# Antibody variants against a bacterial cytoplasmic protein

The target, a bacterial cytoplasmic protein: MSQHWFEVKSNEGIVEVMLGWDTPLQWYHMCIDFSIHSSEDPLYTNLAEPDPYSVTLEYLQSVLERFEITDIEIKPGTTGLYEELLKDKQLNR

The starting antibody Fv, with VH and VL each numbered sequentially: VH: QVQLVQSGAEVKKPGASVKVSCKASGYTFFYYGMHWVRQAPGQGLEWMGYILPAVSKAKYNEKFKGKATMTSDTSASTAYMELSSLRSDDTAVYYCARDFMLYGMFPYWGQGTTVTVSS VL: DIVMTQSPSTLSASVGDRVTITCKASQSVDKNRAWYQQKPGKAPKLLISDVLGYNSGVPSRFSGSGSGTEFTLTISSLQPDDFATYFCQQFSSDPYTFGQGTKLEIK

Computed backbone of the complex, before any changes:
């Protein structure tokens, strides 16, 4: 299971973003503004999607845009994150 | 506050089955996985697997495939684990534990359910 | 399966002592590791996880350090409440596995 995490600006303030490829479940995972020190749910989790298996990298980019997160991008040829996530899936890591 | 409240202790004979429940409160039930961990008397901890309520999918430690069946009822915020064909070496305390965003670390645990298998 | 080996299995110490418990993984677990405390008759309690780089609100005398194959839990000044069994855990690879435990006893 790959894990890429960032602290970024958003329309909800400074948030933590974690995303990657989930090897046991065979989907991309993403969570925004999570904490192990709080009982509060995150602002976003892919587990809240109606069909987590249908989530694409392009969809996850649209979620980042919903939160006005621009410090990272899931787009070909930009920050390299898109290519890393594709590689994570290809290598099943 | 997050709480996991398990069903009470069970005494069973070999060959029987038992179903342990774990009722969750204080968080959005389908945002997290629910794991099961056993501890035989005087022994360490063994991870058994988890149920992911969001898609009703369980993943098992290979050691417990065929022994354990993990399910959930999101409307009741409750996870279940059924143990079949009980043997004396299934005697243990069984814990439910909530993960952290699919990470297999456990910030919240149930109180444990003692299952005793004796003739 | 990743084998987690703790040392020592039993440790006798006095209040105020500094103690170190070591966990060795049979292969790298990267940062996907945690430490738990368990008292008799109670569920384990998460103390430290390296995934987010912080502990679960435990006293500052508890600290973790190490590499992906060898890591430690240190208690800088033992208190009476710290006498318990401690487990390391990996969640890098299925199945998740725990160390065999270290019982910390009063001397």
């Amino acid at each position: 299971m790959s894990q890429h995490w960032f602290e970024v600006k958003s329309n909800e303030g400074i948030v933590e973003v974690m995303l990657g490829w989930d090897t046991p479940l065979q989907w991309y995972h993403m969570c925004i503004d999570f904490s192990i020190h709080s009982s509060e749910d995150p602002l976003y989790t892919n587990l809240a999607e109606p069909d987590p298996y249908s989530v694409t990298l392009e969809y996850l980019q649209s979620v980042l845009e919903r939160f006005e997160i621009t410090d990272i991008e899931i787009k070909p040829g930009t920050t390299g994150l898109y290519e890393e996530l594709l590689k994570d899936k290809q290598l099943n890591r | 506050q997050v709480q996991l409240v398990q069903s009470g202790a069970e005494v069973k004979k070999p060959g029987a089955s038992v179903k342990v429940s774990c009722k969750a409160s204080g968080y959005t039930f389908f945002y997290y996985g629910m794991h099961w961990v056993r501890q035989a008397p005087g022994q360490g901890l063994e991870w058994m697997g988890y149920i992911l309520p969001a898609v009703s999918k369980a993943k098992y430690n290979e050691k417990f495939k065929g022994k354990a069946t993990m399910t959930s009822d999101t409307s009741a915020s409750t996870a279940y684990m059924e143990l079949s064909s009980l043997r004396s070496d299934d005697t243990a305390v069984y814990y439910c534990a909530r993960d952290f965003m699919l990470y297999g670390m456990f910030p919240y645990w149930g109180q444990g359910t003692t299952v005793t298998v004796s003739s | 399966d990743i084998v987690m080996t703790q040392s020592p299995s039993t440790l006798s110490a006095s209040v105020g002592d500094r103690v170190t418990i070591t966990c060795k993984a049979s292969q790298s677990v990267d940062k996907n590791r945690a430490w738990y405390q368990q008292k008799p008759g109670k569920a384990p309690k998460l103390l430290i996880s390296d995934v987010l780089g912080y502990n679960s609100g435990v006293p500052s005398r508890f600290s973790g350090s190490g590499s992906g194959t060898e890591f430690t839990l240190t208690i800088s000044s033992l208190q009476p409440d710290d006498f318990a069994t401690y487990f390391c855990q990996q969640f890098s690879s299925d199945p998740y596995t725990f160390g065999q435990g270290t019982k910390l006893e009063i001397k």

All structures and binding effects here are computed predictions, so experiments might show something different.

## CDR-H1 and CDR-H3

What happens when VH F30T puts a small polar side chain in CDR-H1? The variant ranks far better than the start and becomes the parent, the design on which further changes are made. VH Phe30 only grazes target Leu47 and Ala48, and threonine just brushes Leu47. Elsewhere, VL Leu52 gains contact with target Glu16, while CDR-H2 loses packing against target Trp27 and a hydrogen bond to Tyr53. A bulky ring may fit poorly here, but the contacts do not explain so large a gain.

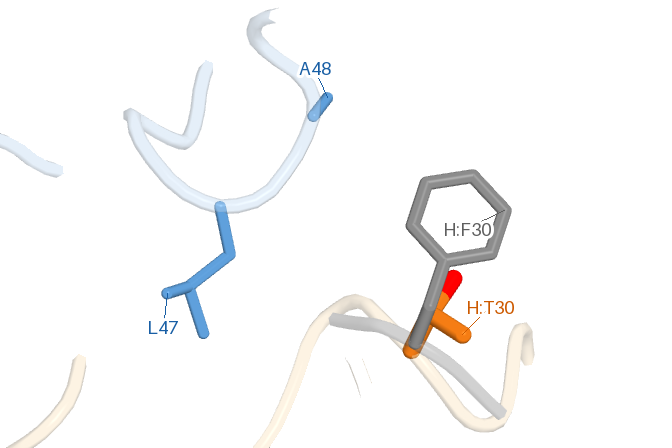
VH F30T is shown with the old side chain in gray, the new one in orange, and target Leu47 and Ala48 in blue. Each close-up shows one of several predicted models, with close polar atoms joined by dashes; the text follows the consensus of the predictions, so the two can differ.

How does VH Y103L, which trades a ring for a branched side chain in CDR-H3, fare? It is predicted to be advantageous and is carried forward. VH Tyr103 lies against target Gln3 and Met18 and hydrogen-bonds to Glu16. Leucine gives up that bond, keeps the other contacts and adds target Met1 and Trp5. The pose shifts, and VH Tyr32 gains a hydrogen bond to target Asp41. Leucine probably suits the largely nonpolar patch better, though the new pose may contribute too.

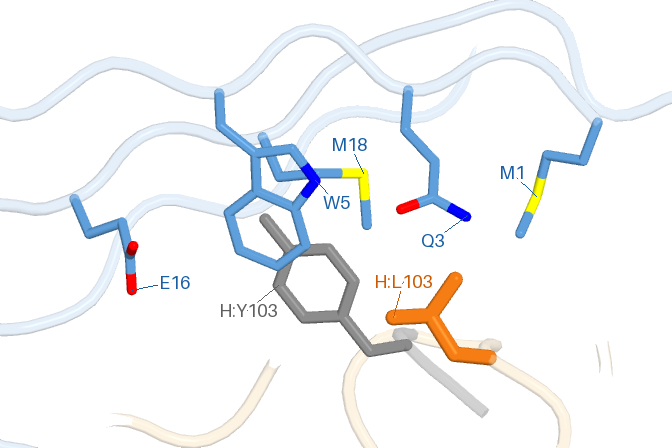
VH Y103L is shown with target Met1, Gln3, Trp5, Glu16 and Met18.

What if VH T30Y + L103H places rings at both positions? The pair ranks far worse, so the parent stays. VH Tyr30 only skims target Leu47 and Ala48, while VH His103 holds no steady contact where leucine met target Met1, Gln3, Trp5 and Met18. The pose also shifts. Lost nonpolar packing and renewed bulk at VH position 30 are both plausible causes, and this variant cannot separate them.

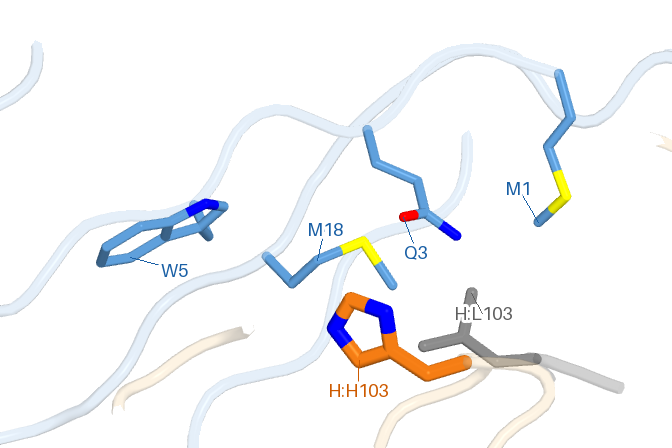
VH L103H is shown with target Met1, Gln3, Trp5 and Met18.

What does VH Y31N do in CDR-H1? It is computed to be unfavorable and is dropped. VH Tyr31 spreads across target Asp41, Pro42, Thr45 and Ala48. Asparagine keeps the Thr45 contact and hydrogen-bonds to Asp41, but neighboring VH Tyr32 loses its own bond to that aspartate. A small amide apparently cannot replace the broad surface of the ring.

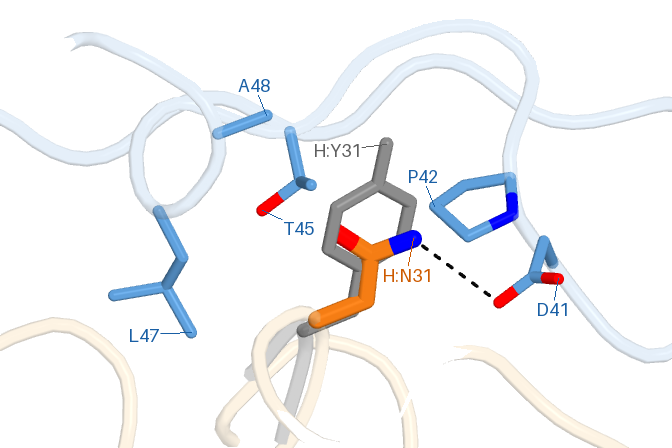
VH Y31N is shown with target Asp41, Pro42, Thr45, Leu47 and Ala48.

## CDR-H3 and the surrounding loops

How does VH F100R + VL V51I compare with the parent? It ranks about the same and is not adopted. In the parent, VH Phe100 in CDR-H3 scarcely reaches target Trp5, whereas arginine forms a salt bridge with target Asp33 and a hydrogen bond to the Phe34 backbone. In CDR-L2, isoleucine rests against target Trp5 as valine did. VH Leu103 loses contact with target Met1. The new polar bonds may only repay the cost of taking charged groups out of water, or the two changes may offset each other.

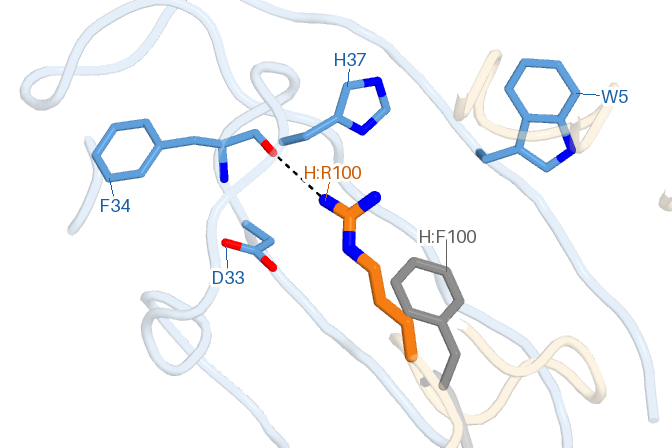
VH F100R is shown with target Trp5, Asp33, Phe34 and His37.

What follows from VL N32Y in CDR-L1? This change is predicted to be highly damaging, and asparagine stays. VL Asn32 hydrogen-bonds to target Gln3, while tyrosine leans against that residue and bonds to its backbone. Farther away, the hydrogen bonds from VH Tyr32 to target Asp41 and from VH Lys59 to the target Pro24 backbone disappear, as does the contact between VH Leu103 and target Met1. These scattered losses suggest that making room for the ring disturbs the wider fit.

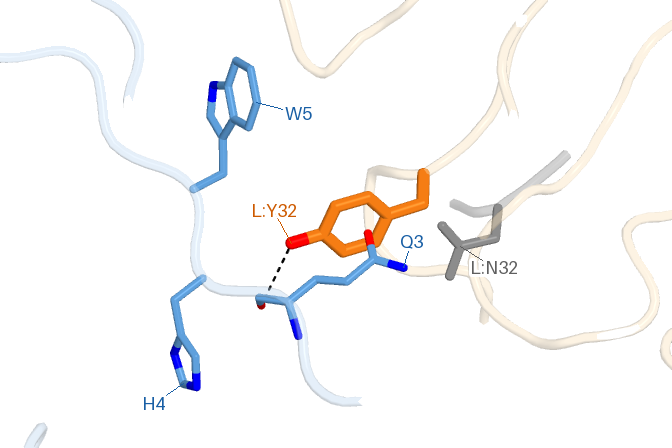
VL N32Y is shown with target Gln3, His4 and Trp5.

What comes of VH K57V + F100K, which removes a lysine from CDR-H2 and adds one to CDR-H3? The variant is superior by the score, and both changes enter the parent. VH Val57, like the lysine it replaces, only brushes target Leu25 and Tyr53. VH Lys100 exchanges the ring's faint contact with target Trp5 for a salt bridge to Asp33, packing against Ile36 and a hydrogen bond to the Ser38 backbone.

VH Met101, VH Met105 and VL Val51 also close in on target Ile36. Lysine plausibly suits this site because its charged tip can meet the acid while its hydrocarbon stem lies along a nonpolar neighbor. Still, neither change is tested alone, and the arginine variant made a salt bridge to the same aspartate without a net gain.

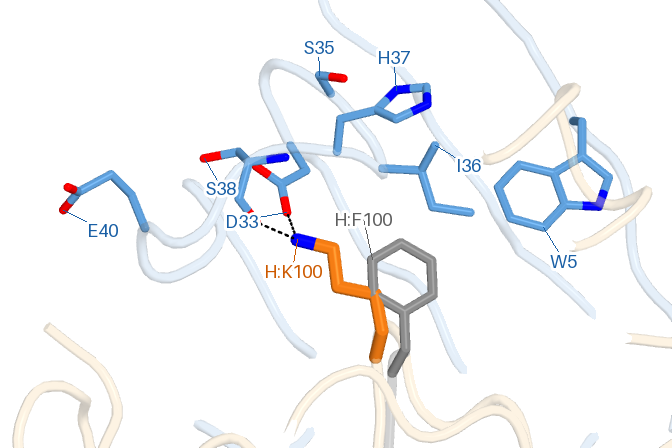
VH F100K is shown with nearby target residues, including Trp5, Asp33, Ile36 and Ser38.

## CDR-H2 and the patch around target Trp5

Does VH V57Y, a larger side chain at that CDR-H2 position, alter the ranking? It is tolerated but brings no gain, so valine remains. Tyrosine settles against target Leu25, where valine had only marginal contact with Leu25 and Tyr53. Nearby, VH Lys59 swaps its hydrogen bond to the target Pro24 backbone for packing against that proline. The small gains and losses may simply cancel.

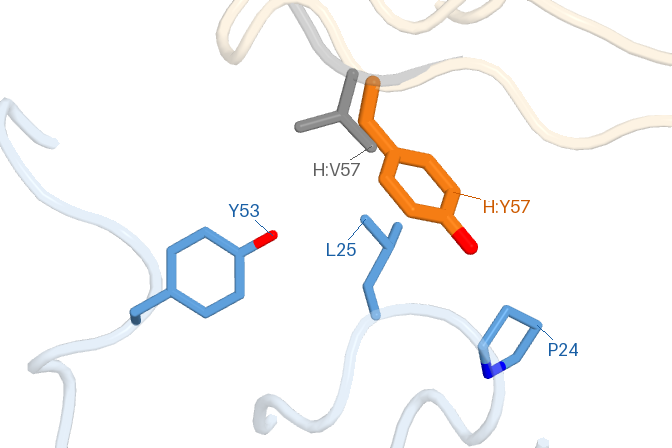
VH V57Y is shown with target Pro24, Leu25 and Tyr53.

What happens when VH L52W + L102V enlarges one leucine and shortens another? The result is computed to be strongly unfavorable, and both leucines stay. In CDR-H2, VH Leu52 contacts target Leu25, Trp27 and Leu47, but tryptophan misses Trp27. In CDR-H3, VH Val102 loses leucine's contact with target Leu47 and only grazes Gln3, Met18 and Ile36. The bond from VL Asn32 to target Gln3 also goes. The indole may be too large, the valine too short, or both.

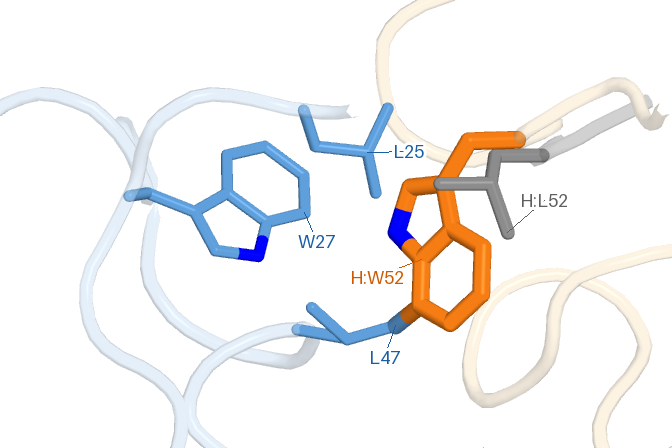
VH L52W is shown with target Leu25, Trp27 and Leu47.

How does the design respond to VL V51Y in CDR-L2? It ranks level with the parent, which is retained. VL Val51 touches target Trp5 and Ile36. Tyrosine keeps Ile36 but leaves Trp5 for Gln3, where it both packs and forms a hydrogen bond. VH Met101 and VH Leu103 also lose contact with target Trp5, so the change looks like an even trade of nonpolar packing for polar bonding.

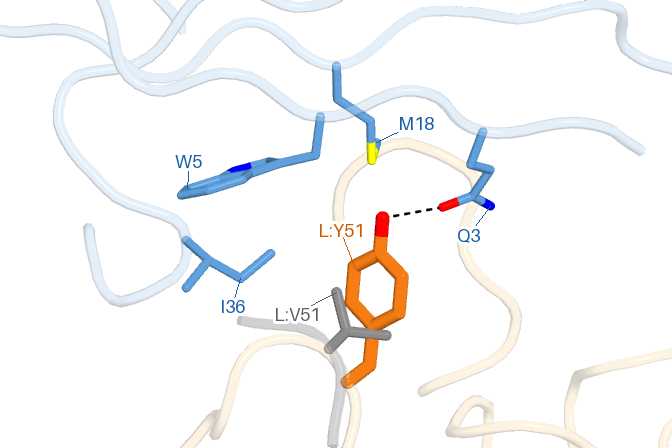
VL V51Y is shown with target Gln3, Trp5, Met18 and Ile36.

What about VH L103N, a polar side chain of similar size in CDR-H3? This variant is inferior by the score and is set aside. VH Leu103 lies against target Trp5 and Met18, whereas asparagine keeps only Trp5. VH Met101 and VL Leu52 both lose contact with target Ile36. Because the two side chains have similar shapes, the result suggests that leucine's nonpolar character matters here.

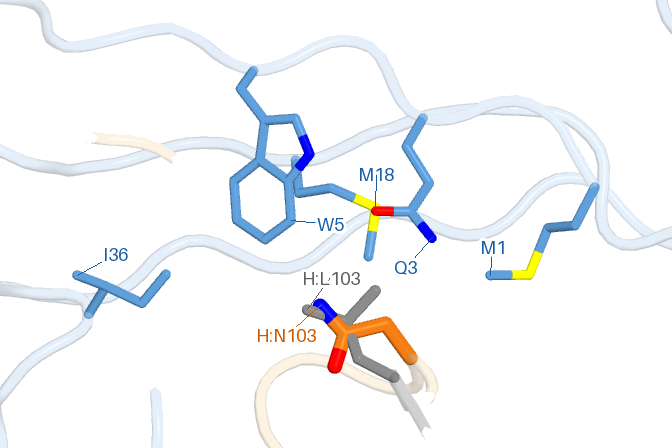
VH L103N is shown with target Met1, Gln3, Trp5, Met18 and Ile36.

## The surface around target Leu47

What is the effect of VH Y31F, which removes a hydroxyl from CDR-H1? The change is predicted to be neutral, and the parent keeps tyrosine. Phenylalanine covers the same target residues: Asp41, Pro42, Thr45 and Ala48. Taken with the poorer result for asparagine, this points to the ring as the useful part of VH Tyr31.

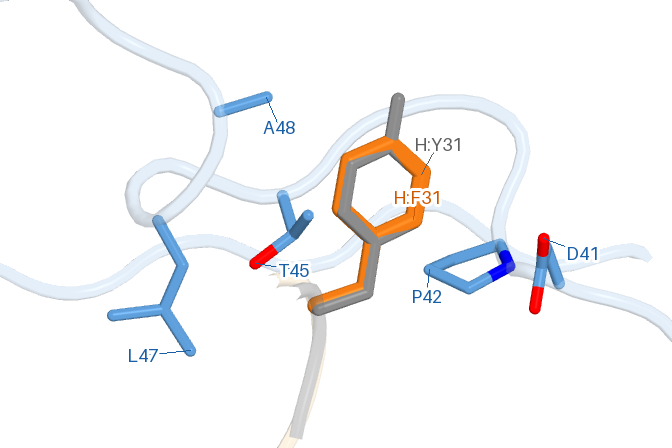
VH Y31F is shown with target Asp41, Pro42, Thr45, Leu47 and Ala48.

Does it matter that VH L102I moves a side-chain branch in CDR-H3? The ranking is essentially unchanged, and leucine stays. Both isomers rest against target Leu47, and no other contacts change. A nonpolar side chain of this size seems to serve with either branching pattern.

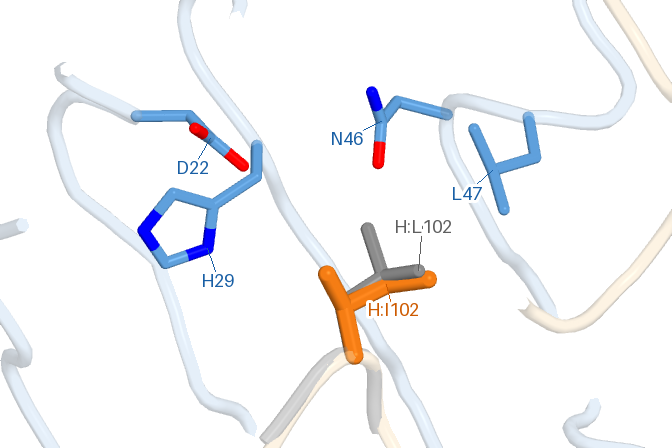
VH L102I is shown with target Asp22, His29, Asn46 and Leu47.

Where does VH L52M, an unbranched side chain in CDR-H2, rank? It comes out about even with the parent and is not taken forward. Of leucine's partners, target Leu25, Trp27 and Leu47, methionine retains only Leu25. Meanwhile VH Tyr50 gains contact with target Leu25, VH Val55 with target Tyr53, and VH Lys59 with target Pro24. These neighbors may make up for the lost packing.

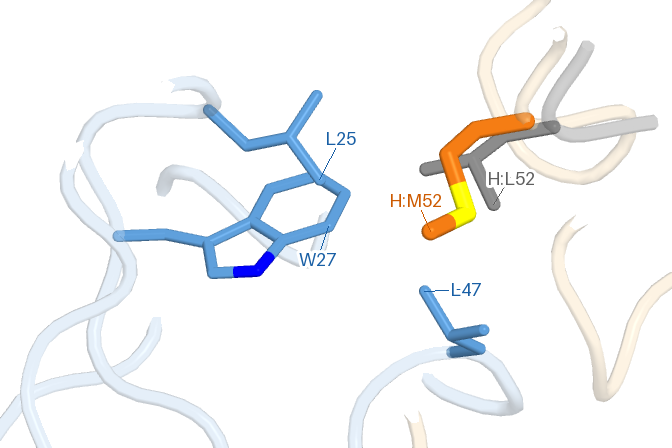
VH L52M is shown with target Leu25, Trp27 and Leu47.

## CDR-L2 and the edges of the interface

What does VL Y54I do in CDR-L2? It is predicted to be tolerated, without a benefit that would displace the parent. VL Tyr54 lies against target Ile36 and His37, while isoleucine hardly reaches His37. The backbone hydrogen bond to target His37 passes from VL Asn55 to VL Leu52, which loses contact with target Trp5 and Glu16. The loop appears able to adjust to losing this ring.

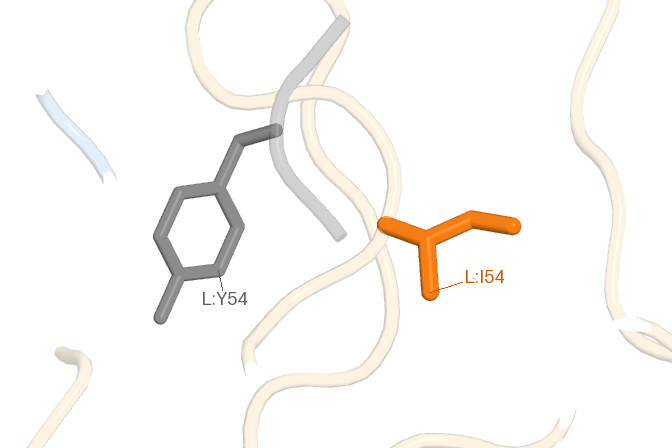
VL Y54I is shown with the old binder laid onto the new pose and no target residue close enough to be drawn.

How does VH K59Q + Y108H fare? The pair is computed to make little difference, and neither change is kept. In CDR-H2, glutamine preserves lysine's hydrogen bond to the target Pro24 backbone, with its packing moving from Leu25 to Pro24. In CDR-H3, histidine only skims target Ser39, as tyrosine did. CDR-L2 loses some contact with target Ile36 and a bond to His37. A neutral hydrogen-bond donor seems sufficient at VH position 59.

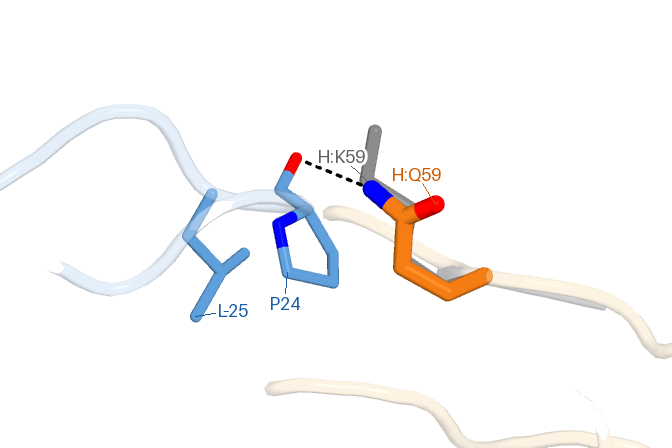
VH K59Q is shown with target Pro24 and Leu25.

What results from VL L52I, an exchange of isomers in CDR-L2? It ranks alongside the parent, which stays in place. VL Leu52 contacts target Trp5, Glu16 and Ile36. Isoleucine keeps the two hydrophobic partners and loses the glutamate, while VH Val55 gains contact with target Tyr53 and VH Tyr108 with target Ser39. The glutamate contact probably contributes little.

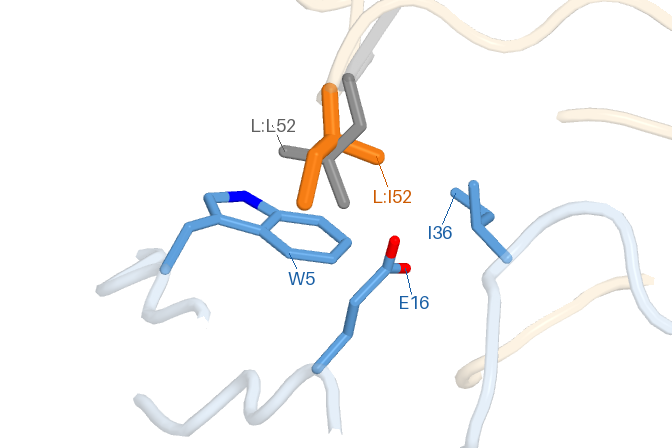
VL L52I is shown with target Trp5, Glu16 and Ile36.

## The whole interface

The best design overall carries VH F30T + K57V + F100K + Y103L, with VL unchanged. It ranks far better than the start, and its interface is predicted with confidence.

Its sequence: VH: QVQLVQSGAEVKKPGASVKVSCKASGYTFTYYGMHWVRQAPGQGLEWMGYILPAVSVAKYNEKFKGKATMTSDTSASTAYMELSSLRSDDTAVYYCARDKMLLGMFPYWGQGTTVTVSS VL: DIVMTQSPSTLSASVGDRVTITCKASQSVDKNRAWYQQKPGKAPKLLISDVLGYNSGVPSRFSGSGSGTEFTLTISSLQPDDFATYFCQQFSSDPYTFGQGTKLEIK

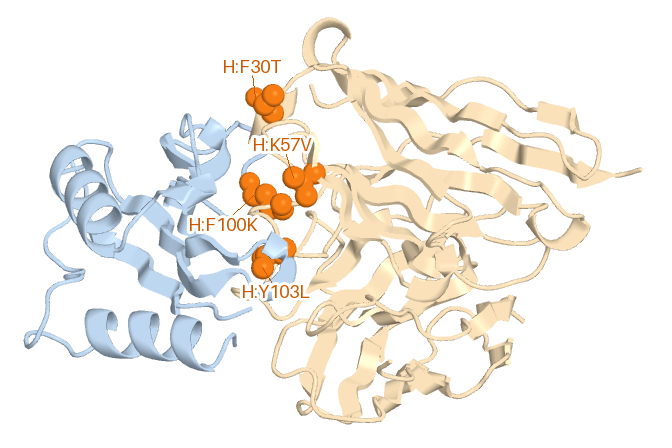
The final complex is shown with the target in pale blue, the binder in pale orange, and the side chains that differ from the start as orange spheres.

The predictions favor a binder that covers two hydrophobic areas with medium-sized nonpolar side chains. Target Trp5, Met18 and Ile36 are met by VH Met101, Leu103 and Met105, together with VL Val51 and Leu52. Leucine is the best of the residues tried at VH position 103. Target Leu25, Trp27 and Leu47 are met by VH Leu52 and Leu102, where methionine and isoleucine, respectively, are tolerated.

Around these areas, the predictions favor an aromatic ring at VH position 31, small threonine at VH position 30, and asparagine at VL position 32 to bond with target Gln3. VH Thr28 and Tyr32 hydrogen-bond to target Asp41, though neither is varied. VH Lys100, facing target Asp33, is favored in combination with VH Val57, and either lysine or glutamine at VH position 59 can bond to the target Pro24 backbone.

The predictions argue against phenylalanine at VH position 30, asparagine at VH position 31 or 103, and tyrosine at VH position 103 or VL position 32. They also disfavor VH T30Y + L103H and VH L52W + L102V as pairs. An added hydrogen bond or salt bridge does not reliably improve predicted binding, so each should be weighed against the packing and bonds lost around it.